# Minibinder design against a fungal kinase domain: reading the interface

Tryptophan is the residue that stands out at this site, where several of its broad rings lie along helices, with acidic side chains nearby. The target is a fungal-type protein kinase domain-containing protein from Sanghuangporus baumii, possibly just one domain of it. All structures and binding effects here are computational estimates that only experiments could confirm.

Target sequence: MAIDLLEKETPLHRERFDWESFFYVICWTGTHYSNGVEIKTNALKTWDTDDDGTLSEVKQSVLFGVSRPNLRIRFTDFYKPLISSWIDDMQSMFLAADQARKKFVHAKAANPEEDTLGFYETLGGHVTWDKVWKILKN

Starting binder, 77 residues: SESEEFMEEIKEKASEIMKKHQKQLDYYKKKYAELKQNPDEGSEEKIEEVLEEIRDLRKDFRKQLRELMKDVARRYQ

Predicted structure:
């Protein structure tokens, strides 16, 4: 029934993008505002052009903390506490989710008839409202 | 500190936006599942309408989060 969703047109990709959107907004604010005033910077400018189903190398490096030293340099002083409070934990969550996605893609390639319906909703349970909510409450 | 007050305000206000978004998304996800379960001649058009509503919810969610962050950032000068 609902499990007959086609992979390319499924709404399952949307929950992941909600969390990526929130993460992007936090990072964009932390790099683009100083003392309540928007500053001129080229931080994160390639992030906002992605479609819903695609992870670029730039987006992956920010989501997974590979470019964390560069992100920390670009954060203005007022917002640097967000890095240790929220950003680190969200990046760990996204990294775990991406590892699960890679394993899932490999398993699907070996068994193309495998059902994908439940996996993409939360990337195997790694990106959920509950987990993000716990990060924000800390 | 001001940064701690910023973080607490964002936690409180973002949680309300996220909870509202989740409720709206769940409503349309259920609608989508019902349409797939009981297909009829008009179901494909109705499915497309539901998918469009979901796309609009995501755009609205991003807009609300961006406006929240801008508003709070401006107040913590």
């Amino acid at each position: 029934m609902a499990i007959d969703l086609l992979e390319k047109e499924t709404p399952l990709h949307r929950e992941r993008f909600d969390w990526e959107s929130f993460f992007y907004v936090i990072c964009w604010t932390g790099t683009h505002y100083s003392n309540g005033v928007e500053i001129k910077t080229n931080a994160l400018k390639t992030w906002d052009t992605d479609d819903d189903g695609t992870l670029s190398e730039v987006k992956q490096s920010v989501l997974f903390g590979v470019s964390r030293p560069n992100l920390r340099i670009r954060f203005t002083d007022f917002y640097k506490p967000l890095i240790s409070s929220w950003i680190d934990d969200m990046q760990s969550m996204f990294l775990a989710a991406d590892q699960a996605r890679k394993k899932f893609v490999h398993a699907k390639a070996a068994n193309p008839e495998e059902d994908t319906l439940g996996f993409y909703e939360t990337l195997g349970g790694h990106v959920t409202w509950d987990k993000v909510w716990k990060i924000l409450k800390n | 500190s001001e940064s701690e007050e910023f973080m607490e305000e964002i936690k409180e206000k973002a949680s309300e936006i996220m909870k509202k978004h989740q409720k709206q998304l769940d409503y349309y996800k259920k609608k989508y599942a019902e349409l797939k379960q009981n297909p009829d001649e008009g179901s494909e058009e109705k499915i497309e309408e539901v998918l469009e509503e979901i796309r609009d919810l995501r755009k609205d969610f991003r807009k609300q989060l961006r406006e929240l962050m801008k508003d709070v950032a401006r107040r913590y000068q």

The binder contacts the target mainly through two helices. Each step mutates the working design, meaning the best so far, and is compared with it. Mutated residues always belong to the binder.

## Step 1: Positions 61 and 69

Phe61 to Leu with Met69 to Tyr is predicted to weaken binding. On the second helix, Phe61 only grazes target Asp18, while Met69 rests on target Thr29. A rigid ring may fit poorly where flexible methionine sits, but the variant has no reliable pose to check.

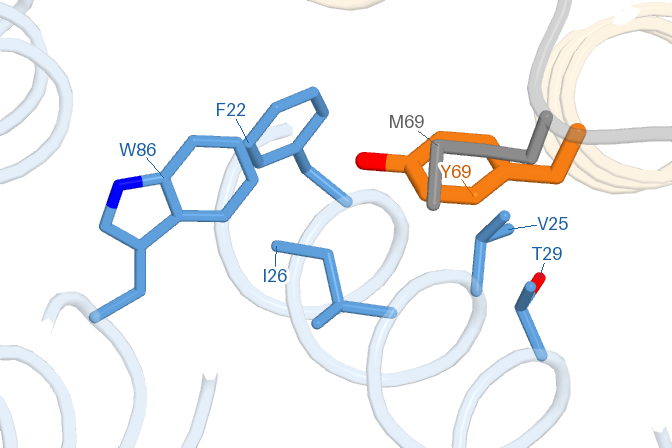
Met69 to Tyr near target Ile26 and Thr29, with the old side chain gray, the new one orange and target residues blue. Dashes in these pictures mark polar contacts in a single prediction; some don't hold up in repeat predictions, and the text doesn't count them.

## Step 2: Positions 11 and 18

Lys11 to Met with Met18 to Ala is predicted to be harmless. Both first-helix positions lose target Leu136, yet Met11 keeps target Trp86 and Ala18 keeps target Trp19 and Trp129. Those ring contacts may suffice. With no gain, the working design stays.

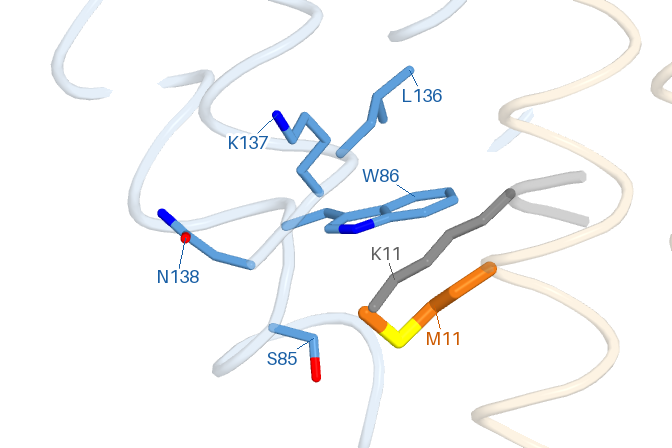
Lys11 to Met beside target Ser85, Trp86 and Leu136.

## Step 3: Positions 3, 21, 25 and 61

Ser3 to Ala, His21 to Thr, Leu25 to Phe and Phe61 to Trp are together expected to hurt. His21 hydrogen-bonds to target Asp18, which shorter threonine may not reach. The other positions barely meet the target, and the uncertain pose leaves the cause open.

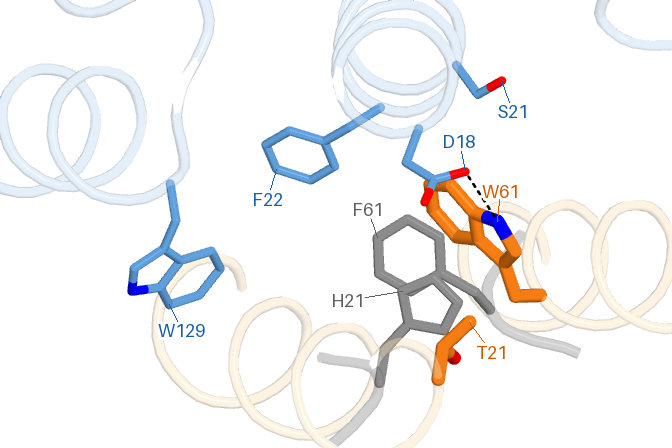
Phe61 to Trp and His21 to Thr around target Asp18 and Phe22.

## Step 4: Positions 11 and 58

With Lys11 to Asn and Arg58 to Trp, predicted affinity falls. No dependable pose emerges. Arg58 normally forms a salt bridge with target Asp18 and hydrogen-bonds to the backbone of target Arg14. Tryptophan lacks that charge, though shortening Lys11 could also cost packing on target Trp86.

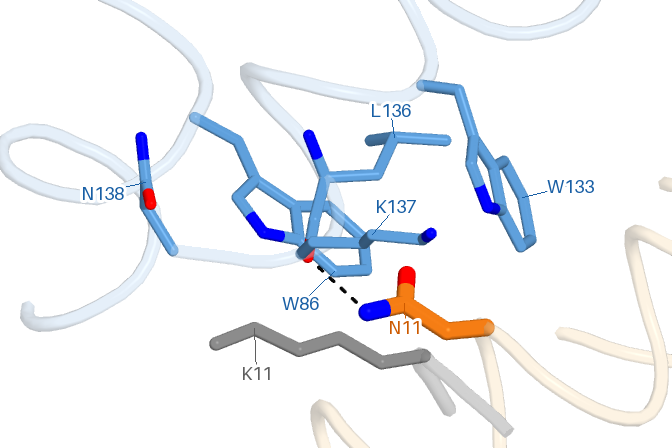
Lys11 to Asn near target Trp86, Leu136 and Lys137.

## Step 5: Positions 73 and 77

Ala73 to Val plus Gln77 to Asn is predicted to be harmful. Ala73 lies against target Tyr79, and terminal Gln77 against target Asn35. Branched valine is less comfortable in a helix than alanine, but with the binder's placement unresolved, that explanation is a guess.

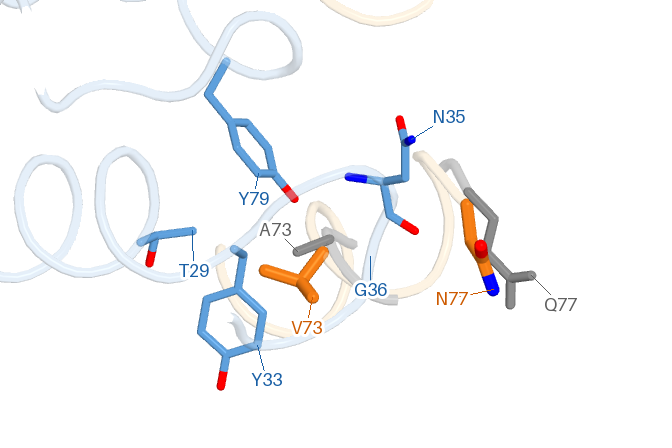
Ala73 to Val and Gln77 to Asn near target Asn35 and Tyr79.

## Step 6: Positions 18, 32, 58 and 70

Met18 to Leu, Tyr32 to Lys, Arg58 to Leu and Lys70 to Glu are expected to reduce affinity. The originals touch target Trp19, Pro11, Asp18 and Tyr33 respectively. Losing arginine's charge is again a suspect, although the modelled complex is too uncertain to assign blame.

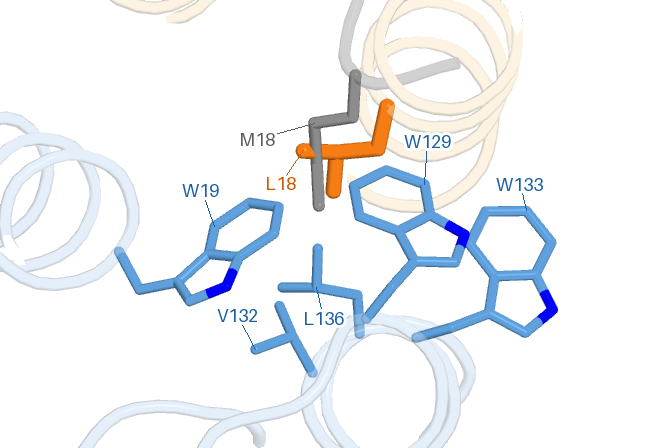
Met18 to Leu among target Trp19, Trp129 and Leu136.

## Step 7: Positions 3, 61, 73 and 77

Ser3 to Met, Phe61 to Asp, Ala73 to Thr and Gln77 to Lys leave predicted affinity about level. Met3 gains the hydrophobic patch around target Phe78 and Leu82, and Thr73 adds target Tyr33. However, Asp61 puts negative charge beside target Asp18, and binder Arg58 loses its salt bridge. Gains and losses may cancel, and nothing carries forward.

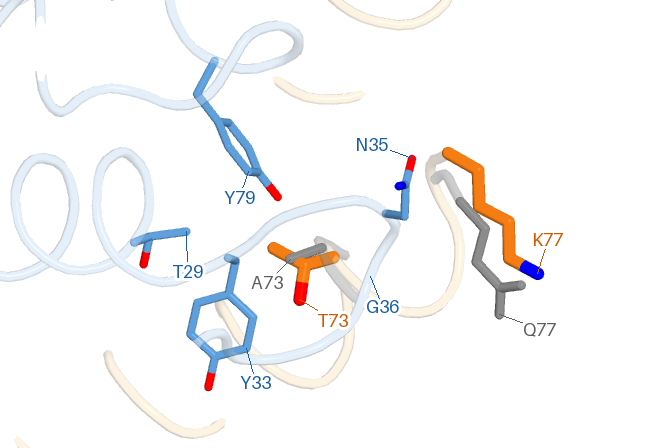
Ala73 to Thr and Gln77 to Lys near target Tyr33, Asn35 and Tyr79.

## Step 8: Positions 6, 55, 65 and 76

The combination of Phe6 to Leu, Arg55 to Glu, Leu65 to Phe and Tyr76 to Asn is predicted to weaken binding. It removes rings that touch target Phe78 and adds bulk against target Phe22 and Val25, while Arg55 has no steady partner. Crowding at 65 is plausible, but no trustworthy pose shows it.

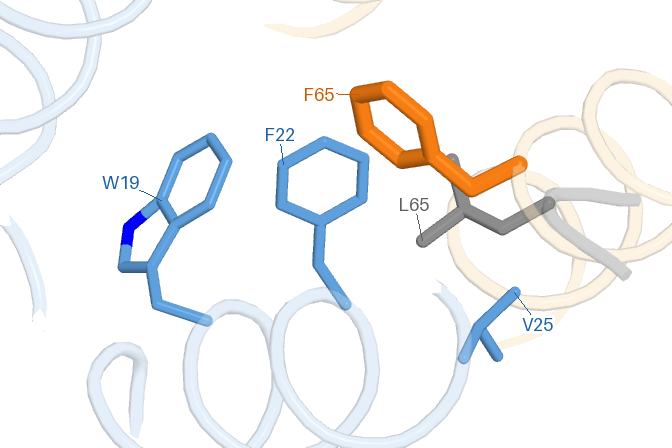
Leu65 to Phe beside target Trp19, Phe22 and Val25.

## Step 9: Positions 15 and 55

With Ser15 to Lys and Arg55 to Asp, predicted affinity rises sharply. On the first helix, Lys15 keeps serine's contact with target Trp133 and adds Leu136, probably because its long hydrocarbon stem covers more surface. Position 55 makes no steady contact either way, though its charge reversal could act indirectly. The pair shares the credit and enters the working design.

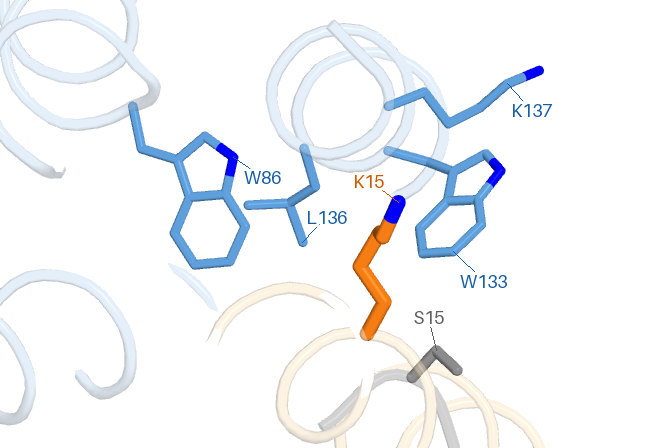
Ser15 to Lys beside target Trp133 and Leu136.

## Step 10: Positions 14, 18, 22 and 76

Ala14 to Val, Met18 to Ala, Gln22 to His and Tyr76 to Asn are predicted to strengthen binding, and all carry forward. Val14 keeps target Trp86 and adds Phe22, while Ala18 gives up target Phe22 and Leu136 but retains the tryptophans. The larger residue may fill space that the smaller one vacates. His22 stays on target Trp129 and gains a hydrogen bond to Glu15, whereas Asn76 lets go of target Phe78. No single mutation is isolated.

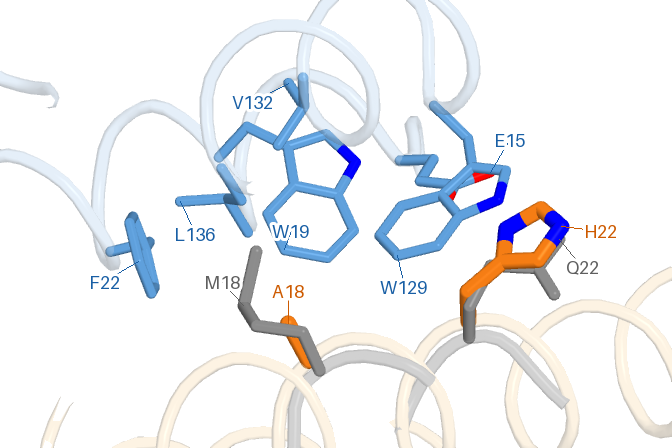
Met18 to Ala and Gln22 to His near target Glu15, Trp19 and Trp129.

## Step 11: Positions 36 and 54

Lys36 to Met with Ile54 to Leu is expected to make little difference, and neither is kept. Position 36 has no stable target contact, and 54 trades packing on target His13 for a glancing touch of Leu12. Both appear peripheral.

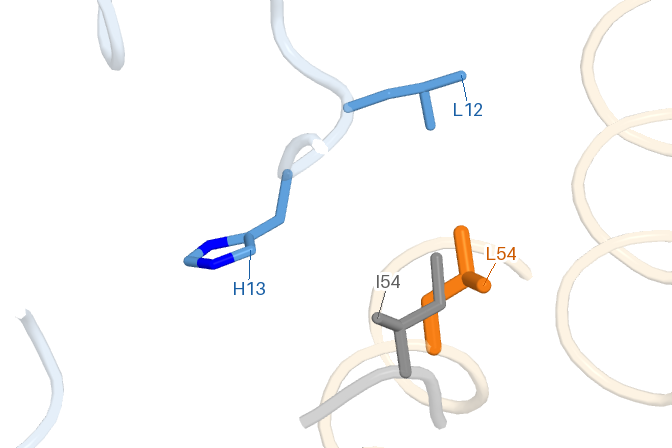
Ile54 to Leu near target Leu12 and His13.

## Step 12: Positions 7, 18, 25 and 58

Met7 to Glu, Ala18 to Asp, Leu25 to Lys and Arg58 to Leu are expected to hurt badly. The variant cannot be placed with confidence. Acids replace residues lying on target Phe78, Leu82, Trp19 and Trp129, where shedding their water would likely be costly. Leu25, against target Glu15, also becomes charged, and Arg58's polar contacts become impossible.

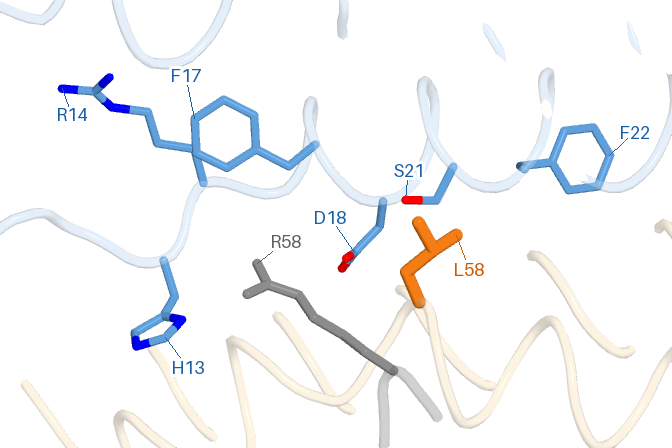
Arg58 to Leu near target Arg14 and Asp18, with the variant laid onto the earlier design's pose.

## Step 13: Positions 29 and 70

Lys29 to Arg with Lys70 to Ile is predicted to be helpful, and both join the working design. Arg29 keeps the salt bridge to target Glu121, adds one to Glu15 and hydrogen-bonds to the target's His13 backbone. Its broad charged head suits several partners at once. Ile70 stays on target Tyr33 and adds Gly36, so either mutation could contribute.

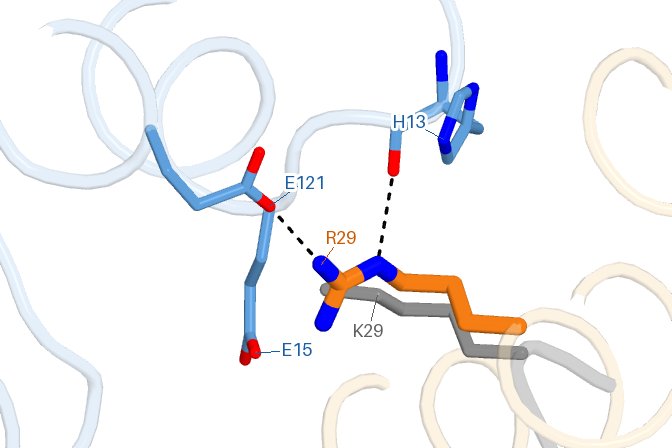
Lys29 to Arg among target His13, Glu15 and Glu121.

## Step 14: Positions 6 and 66

Predicted affinity holds steady with Phe6 to Leu and Arg66 to Lys, so neither is adopted. Leu6 still covers target Phe78, suggesting that a ring is optional here. Lys66 exchanges faint contacts with target Val25 and Thr29 for packing on Tyr33.

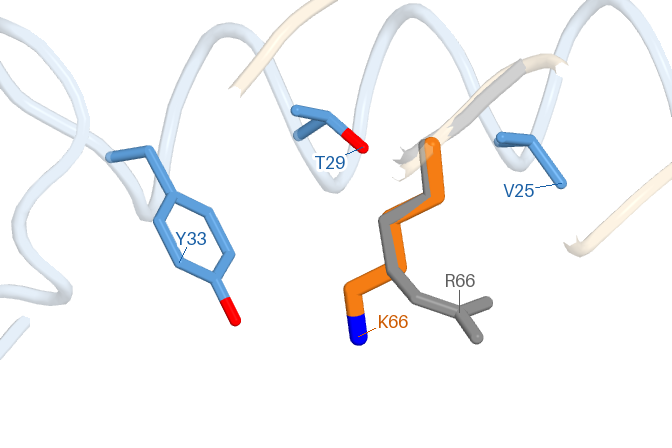
Arg66 to Lys near target Val25, Thr29 and Tyr33.

## Step 15: Positions 6 and 32

Phe6 to Thr plus Tyr32 to Ser is predicted to be neutral and is set aside. Even threonine reaches target Phe78. Ser32 loses target His13, which binder Leu51 picks up, perhaps compensating.

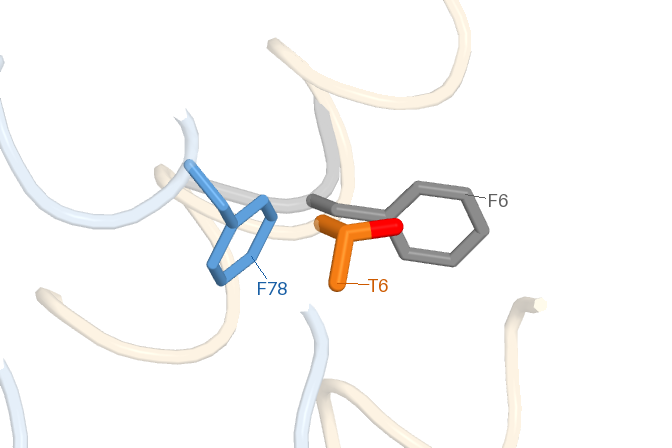
Phe6 to Thr beside target Phe78.

## Step 16: Positions 19, 29, 32 and 61

Lys19 to Leu, Arg29 to Trp, Tyr32 to His and Phe61 to Trp are expected to leave affinity much the same, so the working design stands. Leu19 keeps target Trp129 and Trp133, and Trp61 adds target Asp18. Meanwhile Trp29 forfeits the salt bridges, His32 leaves target His13, and binder Arg58 loses its backbone hydrogen bonds. The contacts do not readily explain this tolerance.

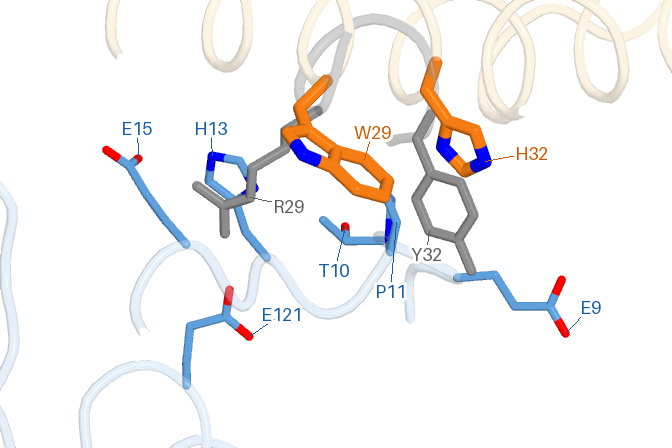
Arg29 to Trp and Tyr32 to His near target His13, Glu15 and Glu121.

## Step 17: Positions 61 and 73

Phe61 to Leu with Ala73 to Gly is predicted to be harmless, but offers no gain to keep. Leu61 holds target Phe22 while losing Trp19, and Gly73 only brushes target Phe78. Leucine's acceptability here hints that Tyr69 was the problem in step 1, although the background differs.

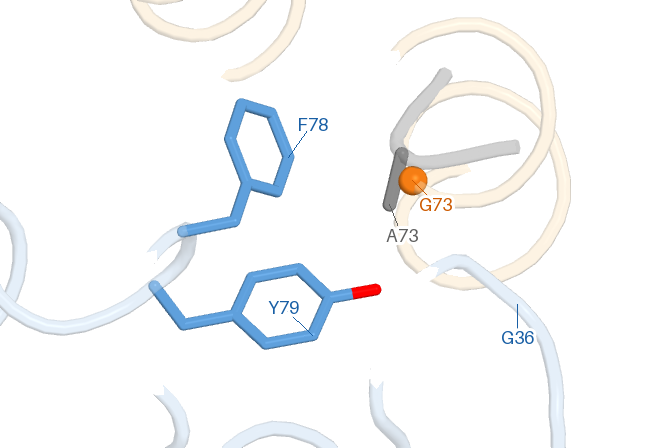
Ala73 to Gly near target Gly36, Phe78 and Tyr79.

## Step 18: Positions 11 and 77

Lys11 to Gln and Gln77 to Asn barely move predicted affinity and are not retained. Gln11 reproduces lysine's packing on target Leu82 and Trp86 and its hydrogen bond to Ser85, so reach may matter more than charge. Asn77 still touches target Asn35, without the hydrogen bond.

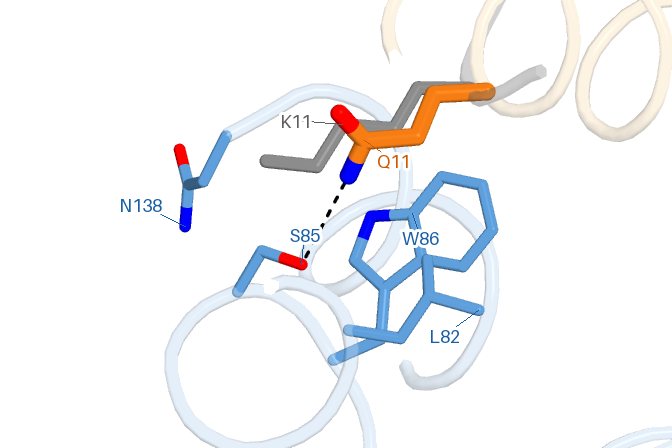
Lys11 to Gln beside target Leu82, Ser85 and Trp86.

## Step 19: Positions 36 and 70

Lys36 to Pro with Ile70 to Glu is expected to reduce affinity, and both are dropped. Glu70 keeps target Tyr33 but loses Gly36, and binder Arg29 loses its bridge to target Glu15. Pro36 makes no steady contact, yet proline could distort the first helix, so either mutation may be responsible.

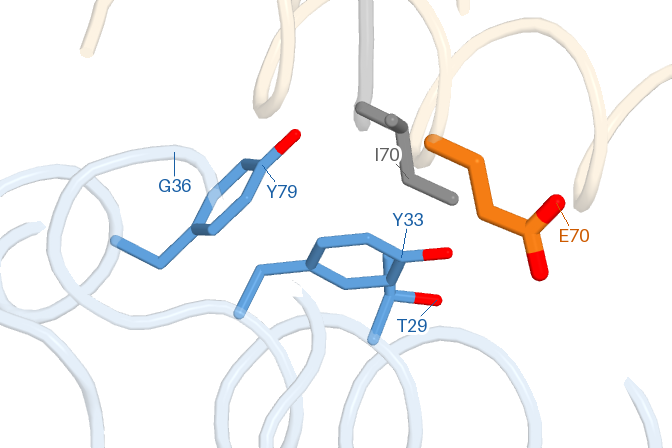
Ile70 to Glu near target Tyr33 and Gly36.

## What the target wants

The best design comes from step 13 and carries the mutations of steps 9, 10 and 13. It is predicted to bind far more strongly than the start, with a confidently modelled interface.

Final binder: SESEEFMEEIKEKVKEIAKKHHKQLDYYRKKYAELKQNPDEGSEEKIEEVLEEIDDLRKDFRKQLRELMIDVARRNQ

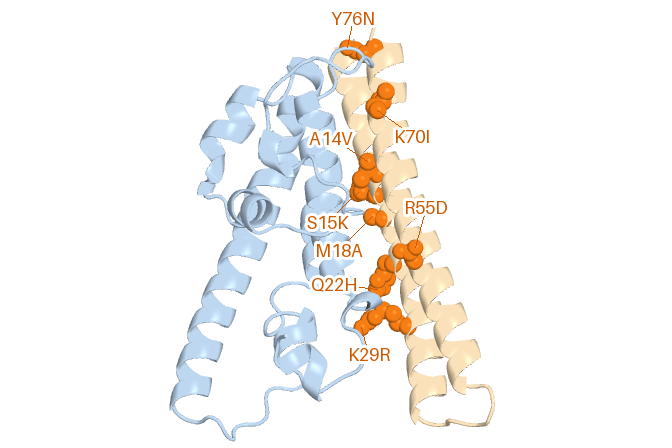
The final complex, with the target pale blue, the binder pale orange and side chains that differ from the start as orange spheres.

The predictions favor a first helix that lays nonpolar surface over the target's aromatic residues. On the binder, that means methionine at 7, valine at 14 paired with alanine at 18, and long side chains at 11, 15 and 19. The second helix adds hydrophobic packing at 61, 65, 69 and 70, from target Phe22 to Tyr33.

Near the target's acids, the predictions favor binder His21 and Arg58 at Asp18, with His22 and Arg29 toward Glu15 and Glu121. Arg29 appears replaceable, whereas every variant replacing Arg58 is predicted to bind more weakly, though always alongside other mutations. Binder positions 6 and 32 look forgiving.

The predictions argue against acids at binder positions 7, 18 and 70, larger rings at 65 and 69, and proline within a helix. Each warning is an inference from mutations made in combination.